A minibinder against Paenibacillus DNA polymerase IV 2, step by step

The starting design was a helical minibinder of 74 residues, set against DNA polymerase IV 2 from Paenibacillus, or possibly just one domain of it. All structures and outcomes here were computed, so any verdict on binding is a prediction from a modeled interface, not a measurement.

The target sequence: MSKQRVIFLADCQSFYASVEKATHPEYRNRPLVVAGDPARRSGIVLAACPLAKKYGITTAERLGEAMNKCPDLVVVRPRMQEYIKVSLQITGNSTVFYEPG

The starting binder: PLTPEQLVAMSPEEMARTPAAELEEAFMRLIDYDDHDEMMRIFAKAGVTSLEGAIERMMEIMQGIMRRAKAEQQ

Predicted complex (target, then binder):
Amino acid sequence: MSKQRVIFLADCQSFYASVEKATHPEYRNRPLVVAGDPARRSGIVLAACPLAKKYGITTAERLGEAMNKCPDLVVVRPRMQEYIKVSLQITGNSTVFYEPG
Amino acid sequence: PLTPEQLVAMSPEEMARTPAAELEEAFMRLIDYDDHDEMMRIFAKAGVTSLEGAIERMMEIMQGIMRRAKAEQQ
């Protein structure tokens, strides 16, 4: 994976977690992950905020493992419609997701 | 209906021809698998054999869904 691709991937994960914290101010100071359905505990962690990472939570781990590390963890599912909406509001065609460089 | 296995194997051109709602539905089912090993077997059929690669592929799918949804709103 090239250096530019690694930076791009990290920006995507950061974007998803940032959108969730920005649209839920009650979660601003809470450890948070974007992941699959918490009722199932079987999903995969797609993104983790810096507070969640302090508990040792990493991307790619199972949600149940993450919840065991951090009982107060806020778990949100990906909200693709919200991410689309925020992306359209920011700058239109200049997103790093599609044309890096 | 689109399956998670089909979604993981999609080319960018196939995603561009598939309604964003169908892509999103299949994606949400993919990330809700009960068994990590079963999920990884799905990715392995598409040539993705590491958890880090699977996360990268899922991020690419999410980007494809966003691109398709933006095109639908033109």

The binder's fifth helix laid Ile55, Met58, Met59, Met62 and Met66 along a largely hydrophobic stretch of the target that included Ile44, Leu46, Tyr16, Met80 and Ile84. Its third helix and the following loop supplied charge, with Asp32 and Asp34 forming salt bridges to the target's Arg77 and Arg40. Each step made substitutions in the best binder so far, the current lead, and was judged against it.

The first step combined Met66Leu and Gln73Lys, and the predicted effect was neutral. Leu66 kept methionine's contacts with the target's Met80 and Ile84 and added Tyr83, while Lys73 settled against the target's Leu88. These additions brought no clear benefit, and the starting design remained the current lead.

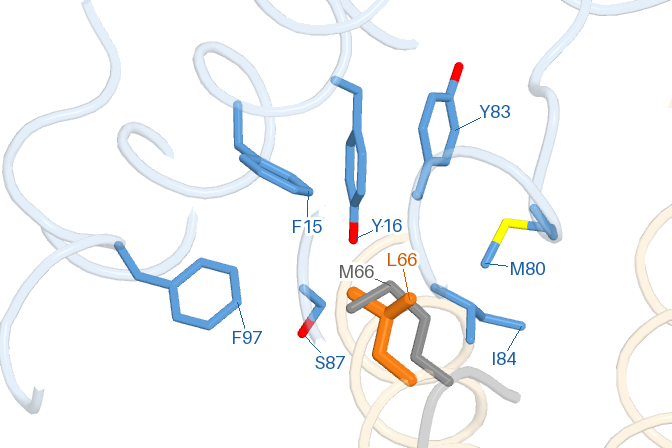
Met66Leu near the target's Met80, Tyr83 and Ile84, with the old side chain in gray, the new one in orange and target residues in blue. In every panel, a dashed line is a polar contact in that particular model; the discussion ignores those that don't recur across predictions.

Leu51Ala and Glu56Ile came next, with a positive predicted effect. Shortening residue 51 loosened its contact with the target's Ala60. Glu56 had lacked a steady partner, whereas isoleucine reached the target's Met1, Arg5 and Leu9, and the binder's Asp37 gained a salt bridge to the target's Arg62. Both substitutions were carried forward, though this step could not divide the credit.

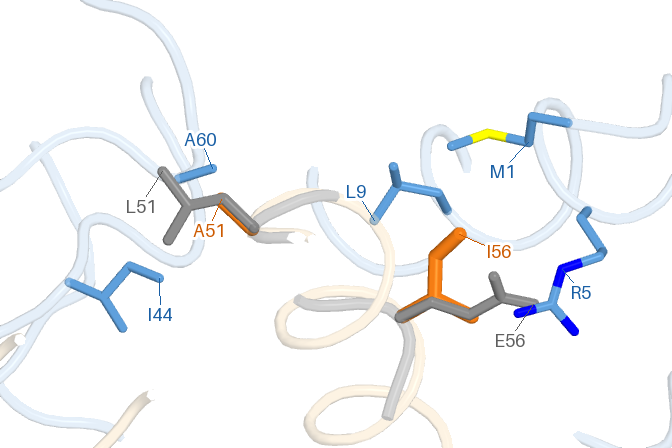
Leu51Ala and Glu56Ile with the target's Met1, Arg5, Leu9 and Ala60.

For Ile55Ala, the predicted effect was neutral. Isoleucine had touched the target's Leu9, Ile44, Leu46 and Ala60, while alanine met only Leu9 and Thr59. A new contact between the binder's Ile56 and the target's Phe8 may have offset the loss. The current lead kept Ile55.

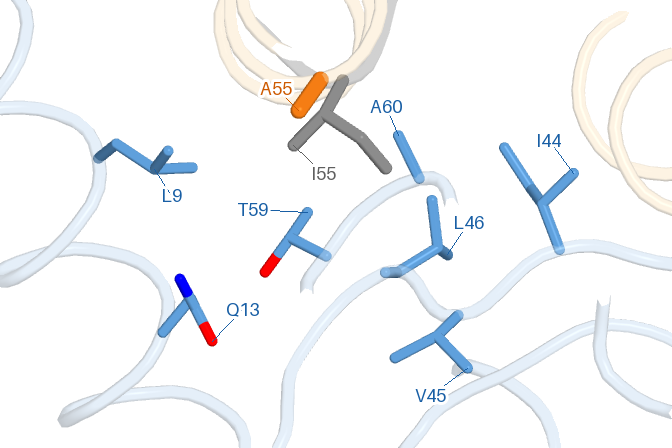
Ile55Ala among the target's Leu9, Ile44, Leu46, Thr59 and Ala60.

Glu52Arg together with Ile55Leu had a positive predicted effect, and both joined the current lead. Arg52 lay against the target's Met1, as glutamate had. Leu55 kept all of isoleucine's partners and also reached the target's Thr59, although the binder's His36 and Met39 let go of the target's Ile44. Leucine, which branches farther from the backbone, may have fitted better, but the charge reversal at 52 could also have mattered.

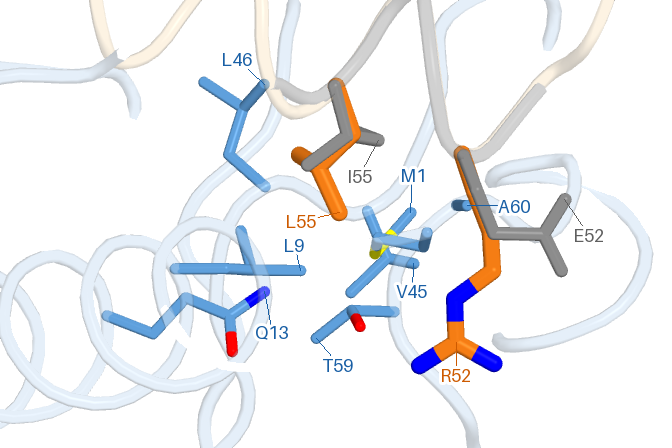
Glu52Arg and Ile55Leu with the target's Met1, Leu46, Thr59 and Ala60.

The predicted effect of Arg67Lys was neutral, so it was dropped. Arginine had only grazed the target's Glu99, and lysine, carrying the same charge, found no lasting partner.

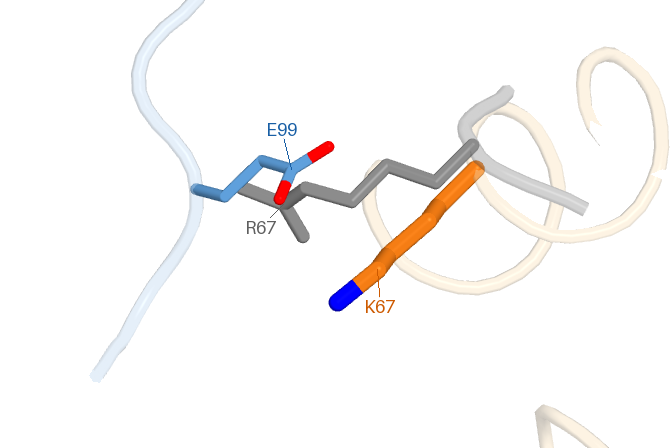
Arg67Lys beside the target's Glu99.

Glu24His with Arg67His also came out neutral in the prediction. His24 still leaned on the target's Met80 but lacked glutamate's hydrogen bond to Gln81, and His67 made no steady contact. That hydrogen bond seemed dispensable, at least with histidine in place. Neither substitution was kept.

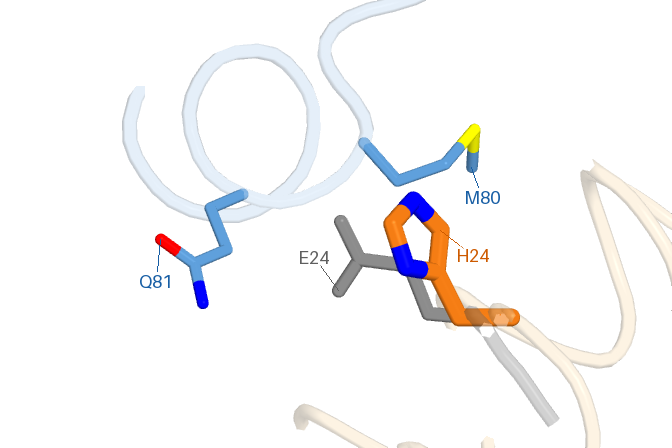
Glu24His next to the target's Met80 and Gln81.

Ile56Glu restored the original residue, and its predicted effect was positive. The contacts did not explain this: position 56 lost the target's Met1, Arg5 and Leu9, and the binder's Arg52 and Leu55 shed contacts too. The result hinted that the earlier paired gain owed more to Leu51Ala, although the binder had changed in between. Glu56 stayed in the current lead.

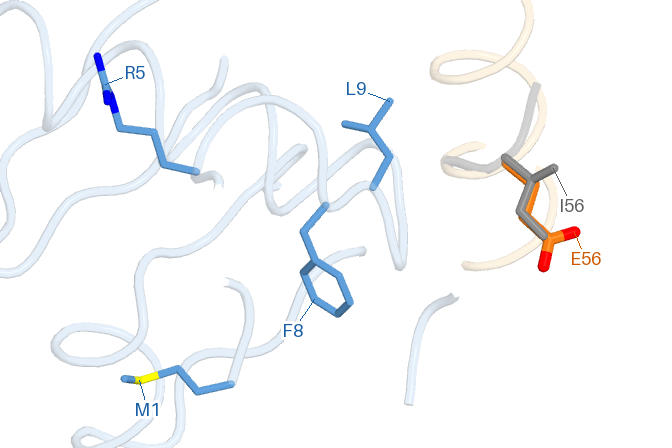
Ile56Glu with the target's Met1, Arg5, Phe8 and Leu9.

Ala54Leu had a strongly negative predicted effect and was discarded. Leucine merely brushed the target's Ile44, as alanine had. The binder's Glu56 gained a salt bridge to the target's Arg5, but Met28, Ile31 and His36 lost their respective contacts with the target's Arg77, Gly36 and Ser42. The extra bulk may have shifted the binder's helices against one another.

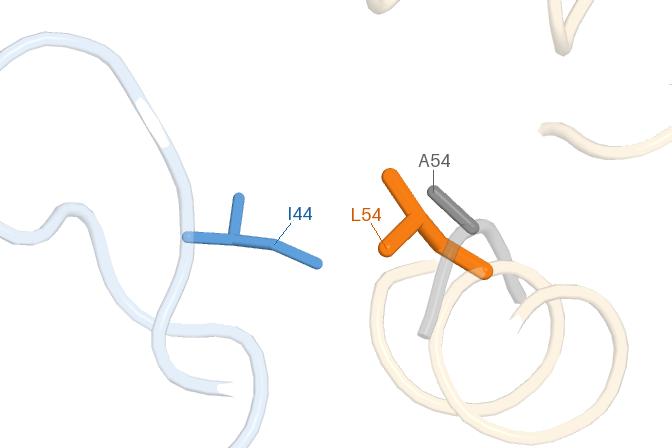
Ala54Leu near the target's Ile44.

When Met58Trp was paired with Gln73Glu, the predicted effect was negative. Tryptophan touched the same target residues as methionine, Ile44 and Leu46, and Glu73 stayed at the fringe. Despite some new packing elsewhere, the binder's Asp32 and Asp34 lost hydrogen bonds to the target's Asp37 and Ser42. The large ring might have crowded the site, though it was not tested alone. The current lead stood.

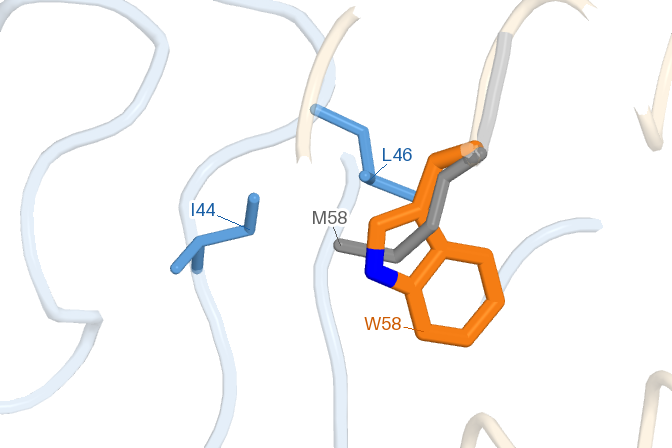
Met58Trp with the target's Ile44 and Leu46.

Phe27Tyr and Gln63Tyr together gave a neutral predicted effect and were set aside. Tyr27 reached the target's Met80, where phenylalanine had only skimmed Leu46 and Pro78, and residue 63 traded the target's Cys12 for Phe8. Meanwhile the binder's Asp37 lost its salt bridge and Lys70 its hydrogen bond to the target's Ser87, so gains and losses may have canceled.

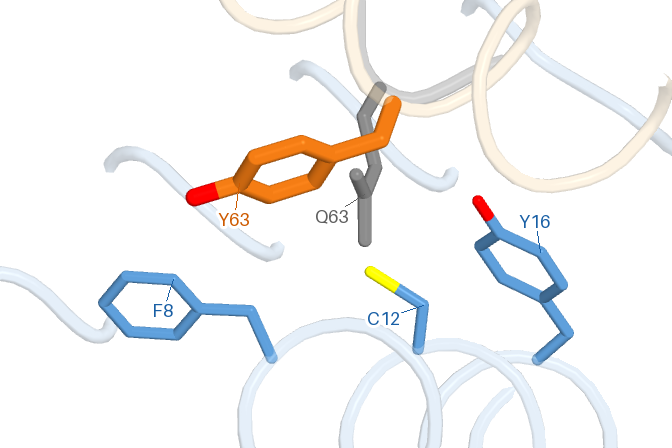
Gln63Tyr near the target's Phe8, Cys12 and Tyr16.

With Glu24Ser, the predicted effect was negative, and glutamate stayed. The short serine hardly reached the target's Met80 and made no hydrogen bond to Gln81. The binder's Ile31 also slipped off the target's Gly36.

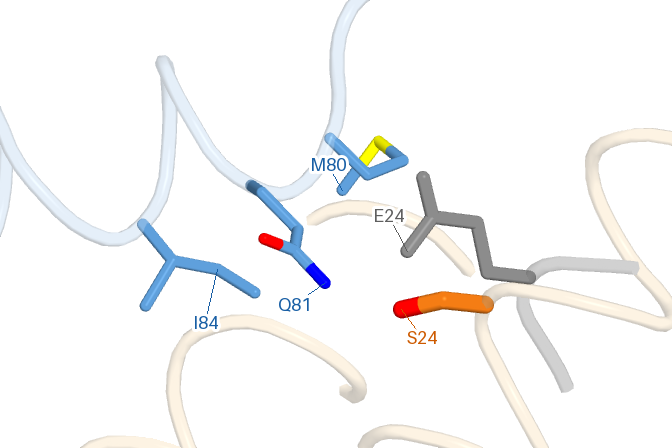
Glu24Ser with the target's Met80, Gln81 and Ile84.

Glu24Leu likewise had a negative predicted effect and was not kept. Leucine preserved the contact with the target's Met80 but could not hydrogen bond to Gln81. Since histidine had been tolerated without that bond, the position probably preferred a side chain that was both polar and large enough to reach Met80.

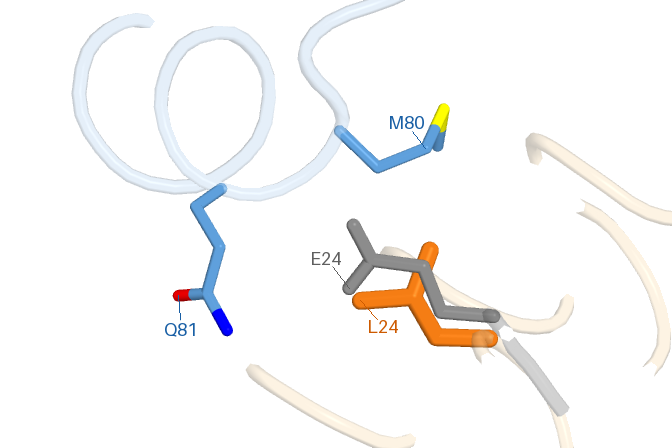
Glu24Leu beside the target's Met80 and Gln81.

The next step joined Phe27Tyr to Leu55Val, for a negative predicted effect. Tyr27 again met the target's Met80, while Val55 exchanged the target's Thr59 for Ile44. The binder's His36 lost its hydrogen bond to the target's Ser42, and Met66 left the target's Met80. Tyr27 had been tolerated in another pairing, making valine, a poorer helix former, the likelier cause. Both were dropped.

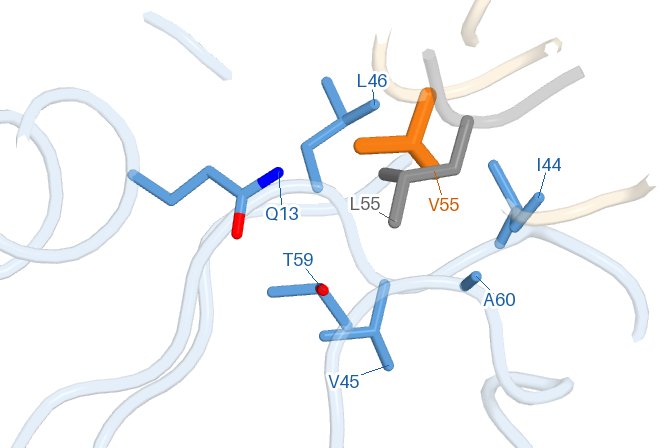
Leu55Val among the target's Ile44, Leu46, Thr59 and Ala60.

The predicted effect of Asp32Trp was strongly negative. Aspartate had formed a salt bridge with the target's Arg77 and a hydrogen bond to the backbone of the target's Asp37. Tryptophan rested against both residues but made neither bond, and the binder's Met28, Ile31 and Tyr33 lost contacts as well. A small acid apparently anchored this region in a way a large ring could not, and Asp32 was retained.

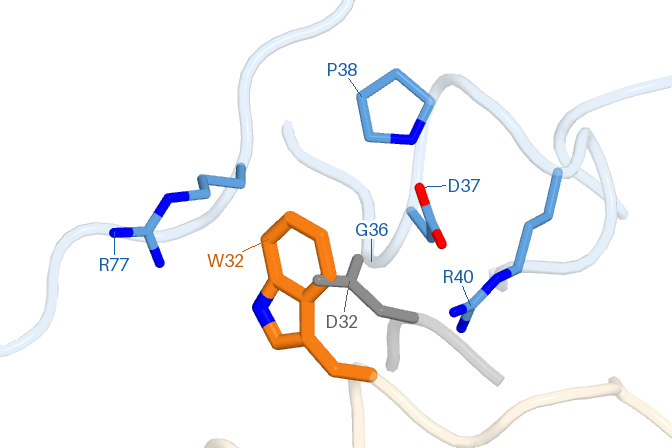
Asp32Trp with the target's Gly36, Asp37, Arg40 and Arg77.

Met58Ser produced a positive predicted effect and entered the current lead. Serine scarcely touched the target's Ile44 and Leu46, against which methionine had rested, and no new contact accounted for the gain. Taken with the tryptophan result, this suggested that less bulk here let the rest of the binder sit more comfortably.

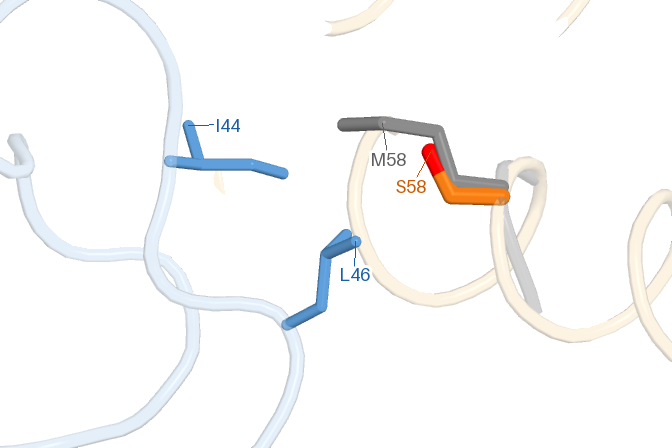
Met58Ser beside the target's Ile44 and Leu46.

For Phe27Asn with Gln63Leu, the predicted effect was strongly negative. Phe27 had lightly touched the target's Leu46 and Pro78, and Gln63 had met its Cys12, but the variant could not be placed reliably, so its contacts were unknown. Losing an aromatic ring might have weakened the binder's own core, though either substitution could have been responsible. Neither was carried forward.

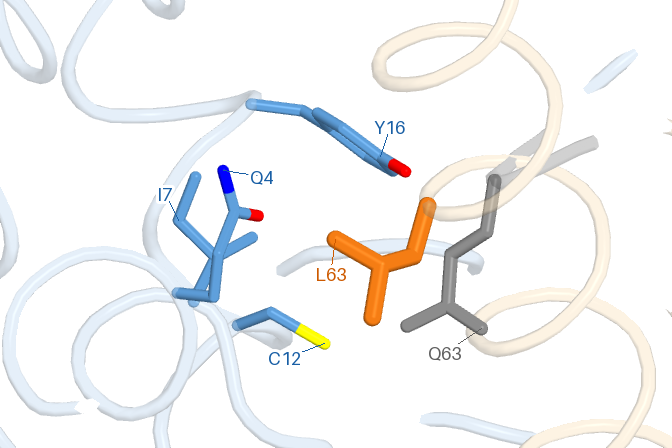
Gln63Leu with the target's Gln4, Ile7, Cys12 and Tyr16.

Ala54Leu returned alongside Met59Ile, and the predicted effect was negative. This time Leu54 did rest on the target's Ile44. Ile59, however, only grazed the target's Gln13, Tyr16 and Leu46 and lost Cys12, all of which methionine had contacted. Farther along, the binder's Ala69 and Lys70 lost hold of the target's Ile84, Ser87 and Leu88. Leu54 had already fared badly alone, so isoleucine's share was unclear. The current lead was unchanged.

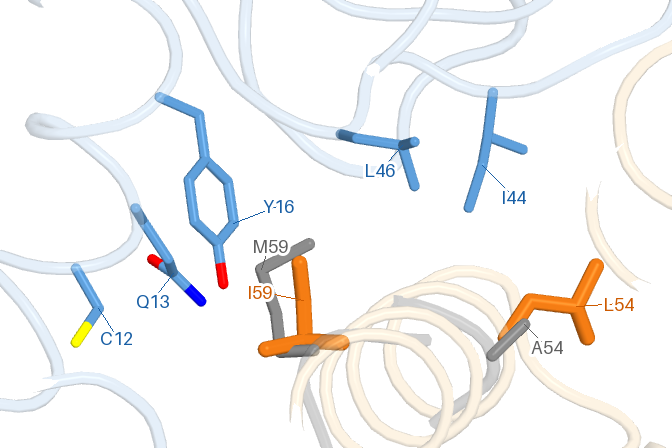
Ala54Leu and Met59Ile with the target's Gln13, Tyr16, Ile44 and Leu46.

Ile31Leu plus Leu55Ala was rejected, its predicted effect negative. Leu31 kept the target's Leu46 and Pro78 but lost Gly36, and Ala55 held only the target's Ala60, giving up Leu46 and Thr59. Thinner packing was a plausible cause, but alanine had been tolerated at 55 in an earlier design and could not take the blame alone.

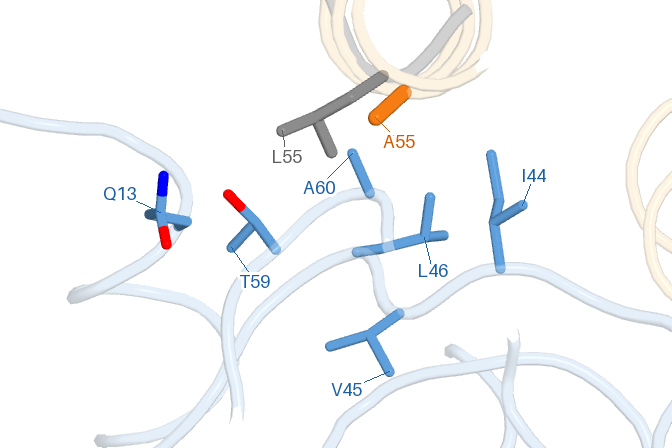
Leu55Ala near the target's Leu46, Thr59 and Ala60.

Leu23Met with Met59Leu had a positive predicted effect, and both were kept. Residue 23 had no steady target contact before or after. Leu59 held the target's Gln13 and Tyr16 while releasing Cys12 and Leu46, and the binder's Phe27 now met the target's Met80. Leucine may have suited the site, or Met23 may have adjusted the binder from within.

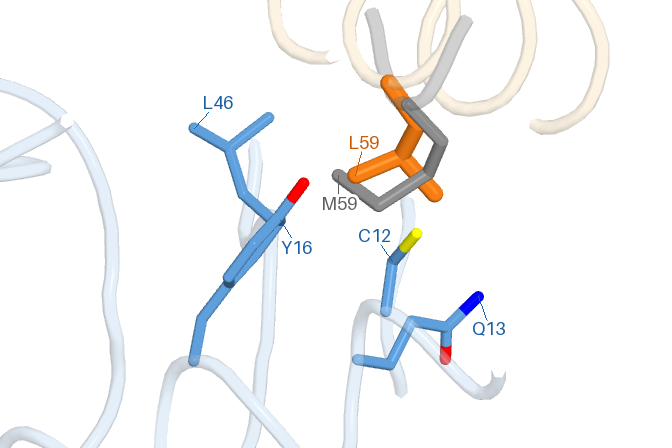
Met59Leu with the target's Cys12, Gln13, Tyr16 and Leu46.

That design was the best overall, ranking far above the start with a confidently predicted interface. It carried Leu23Met, Leu51Ala, Glu52Arg, Ile55Leu, Met58Ser and Met59Leu.

The final binder: PLTPEQLVAMSPEEMARTPAAEMEEAFMRLIDYDDHDEMMRIFAKAGVTSARGALERSLEIMQGIMRRAKAEQQ

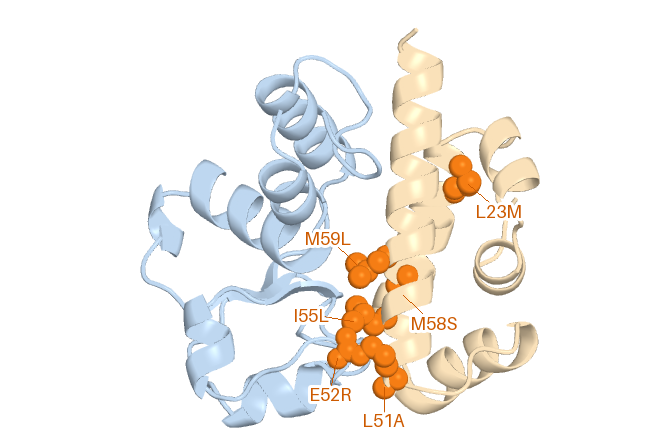
The final complex, with the target in pale blue, the binder in pale orange and side chains that differ from the start as orange spheres.

For this target, the predictions favor a polar anchor beside a moderately sized hydrophobic face. The anchor is the binder's Asp32, paired with the target's Arg77 and supported by Asp34 against Arg40 and by hydrogen bonds from Tyr33 and His36 to Ser42. On the hydrophobic face, they favor leucine at binder position 55, against the target's Leu46, Thr59 and Ala60, and at 59, against Gln13 and Tyr16, although each arrived with another substitution. The binder's Met62 and Met66 cover the target's Tyr16, Met80 and Tyr83, and Ile31 covers Gly36 and Pro78.

Around these, the predictions favor a sizable polar residue at binder position 24, probably an aromatic one at 27, and small side chains at 54, 58 and perhaps 51. They argue against replacing the acid at 32 with a large ring, adding bulk near the target's Ile44, or keeping a hydrophobic residue at 56 merely because it touches more of the target.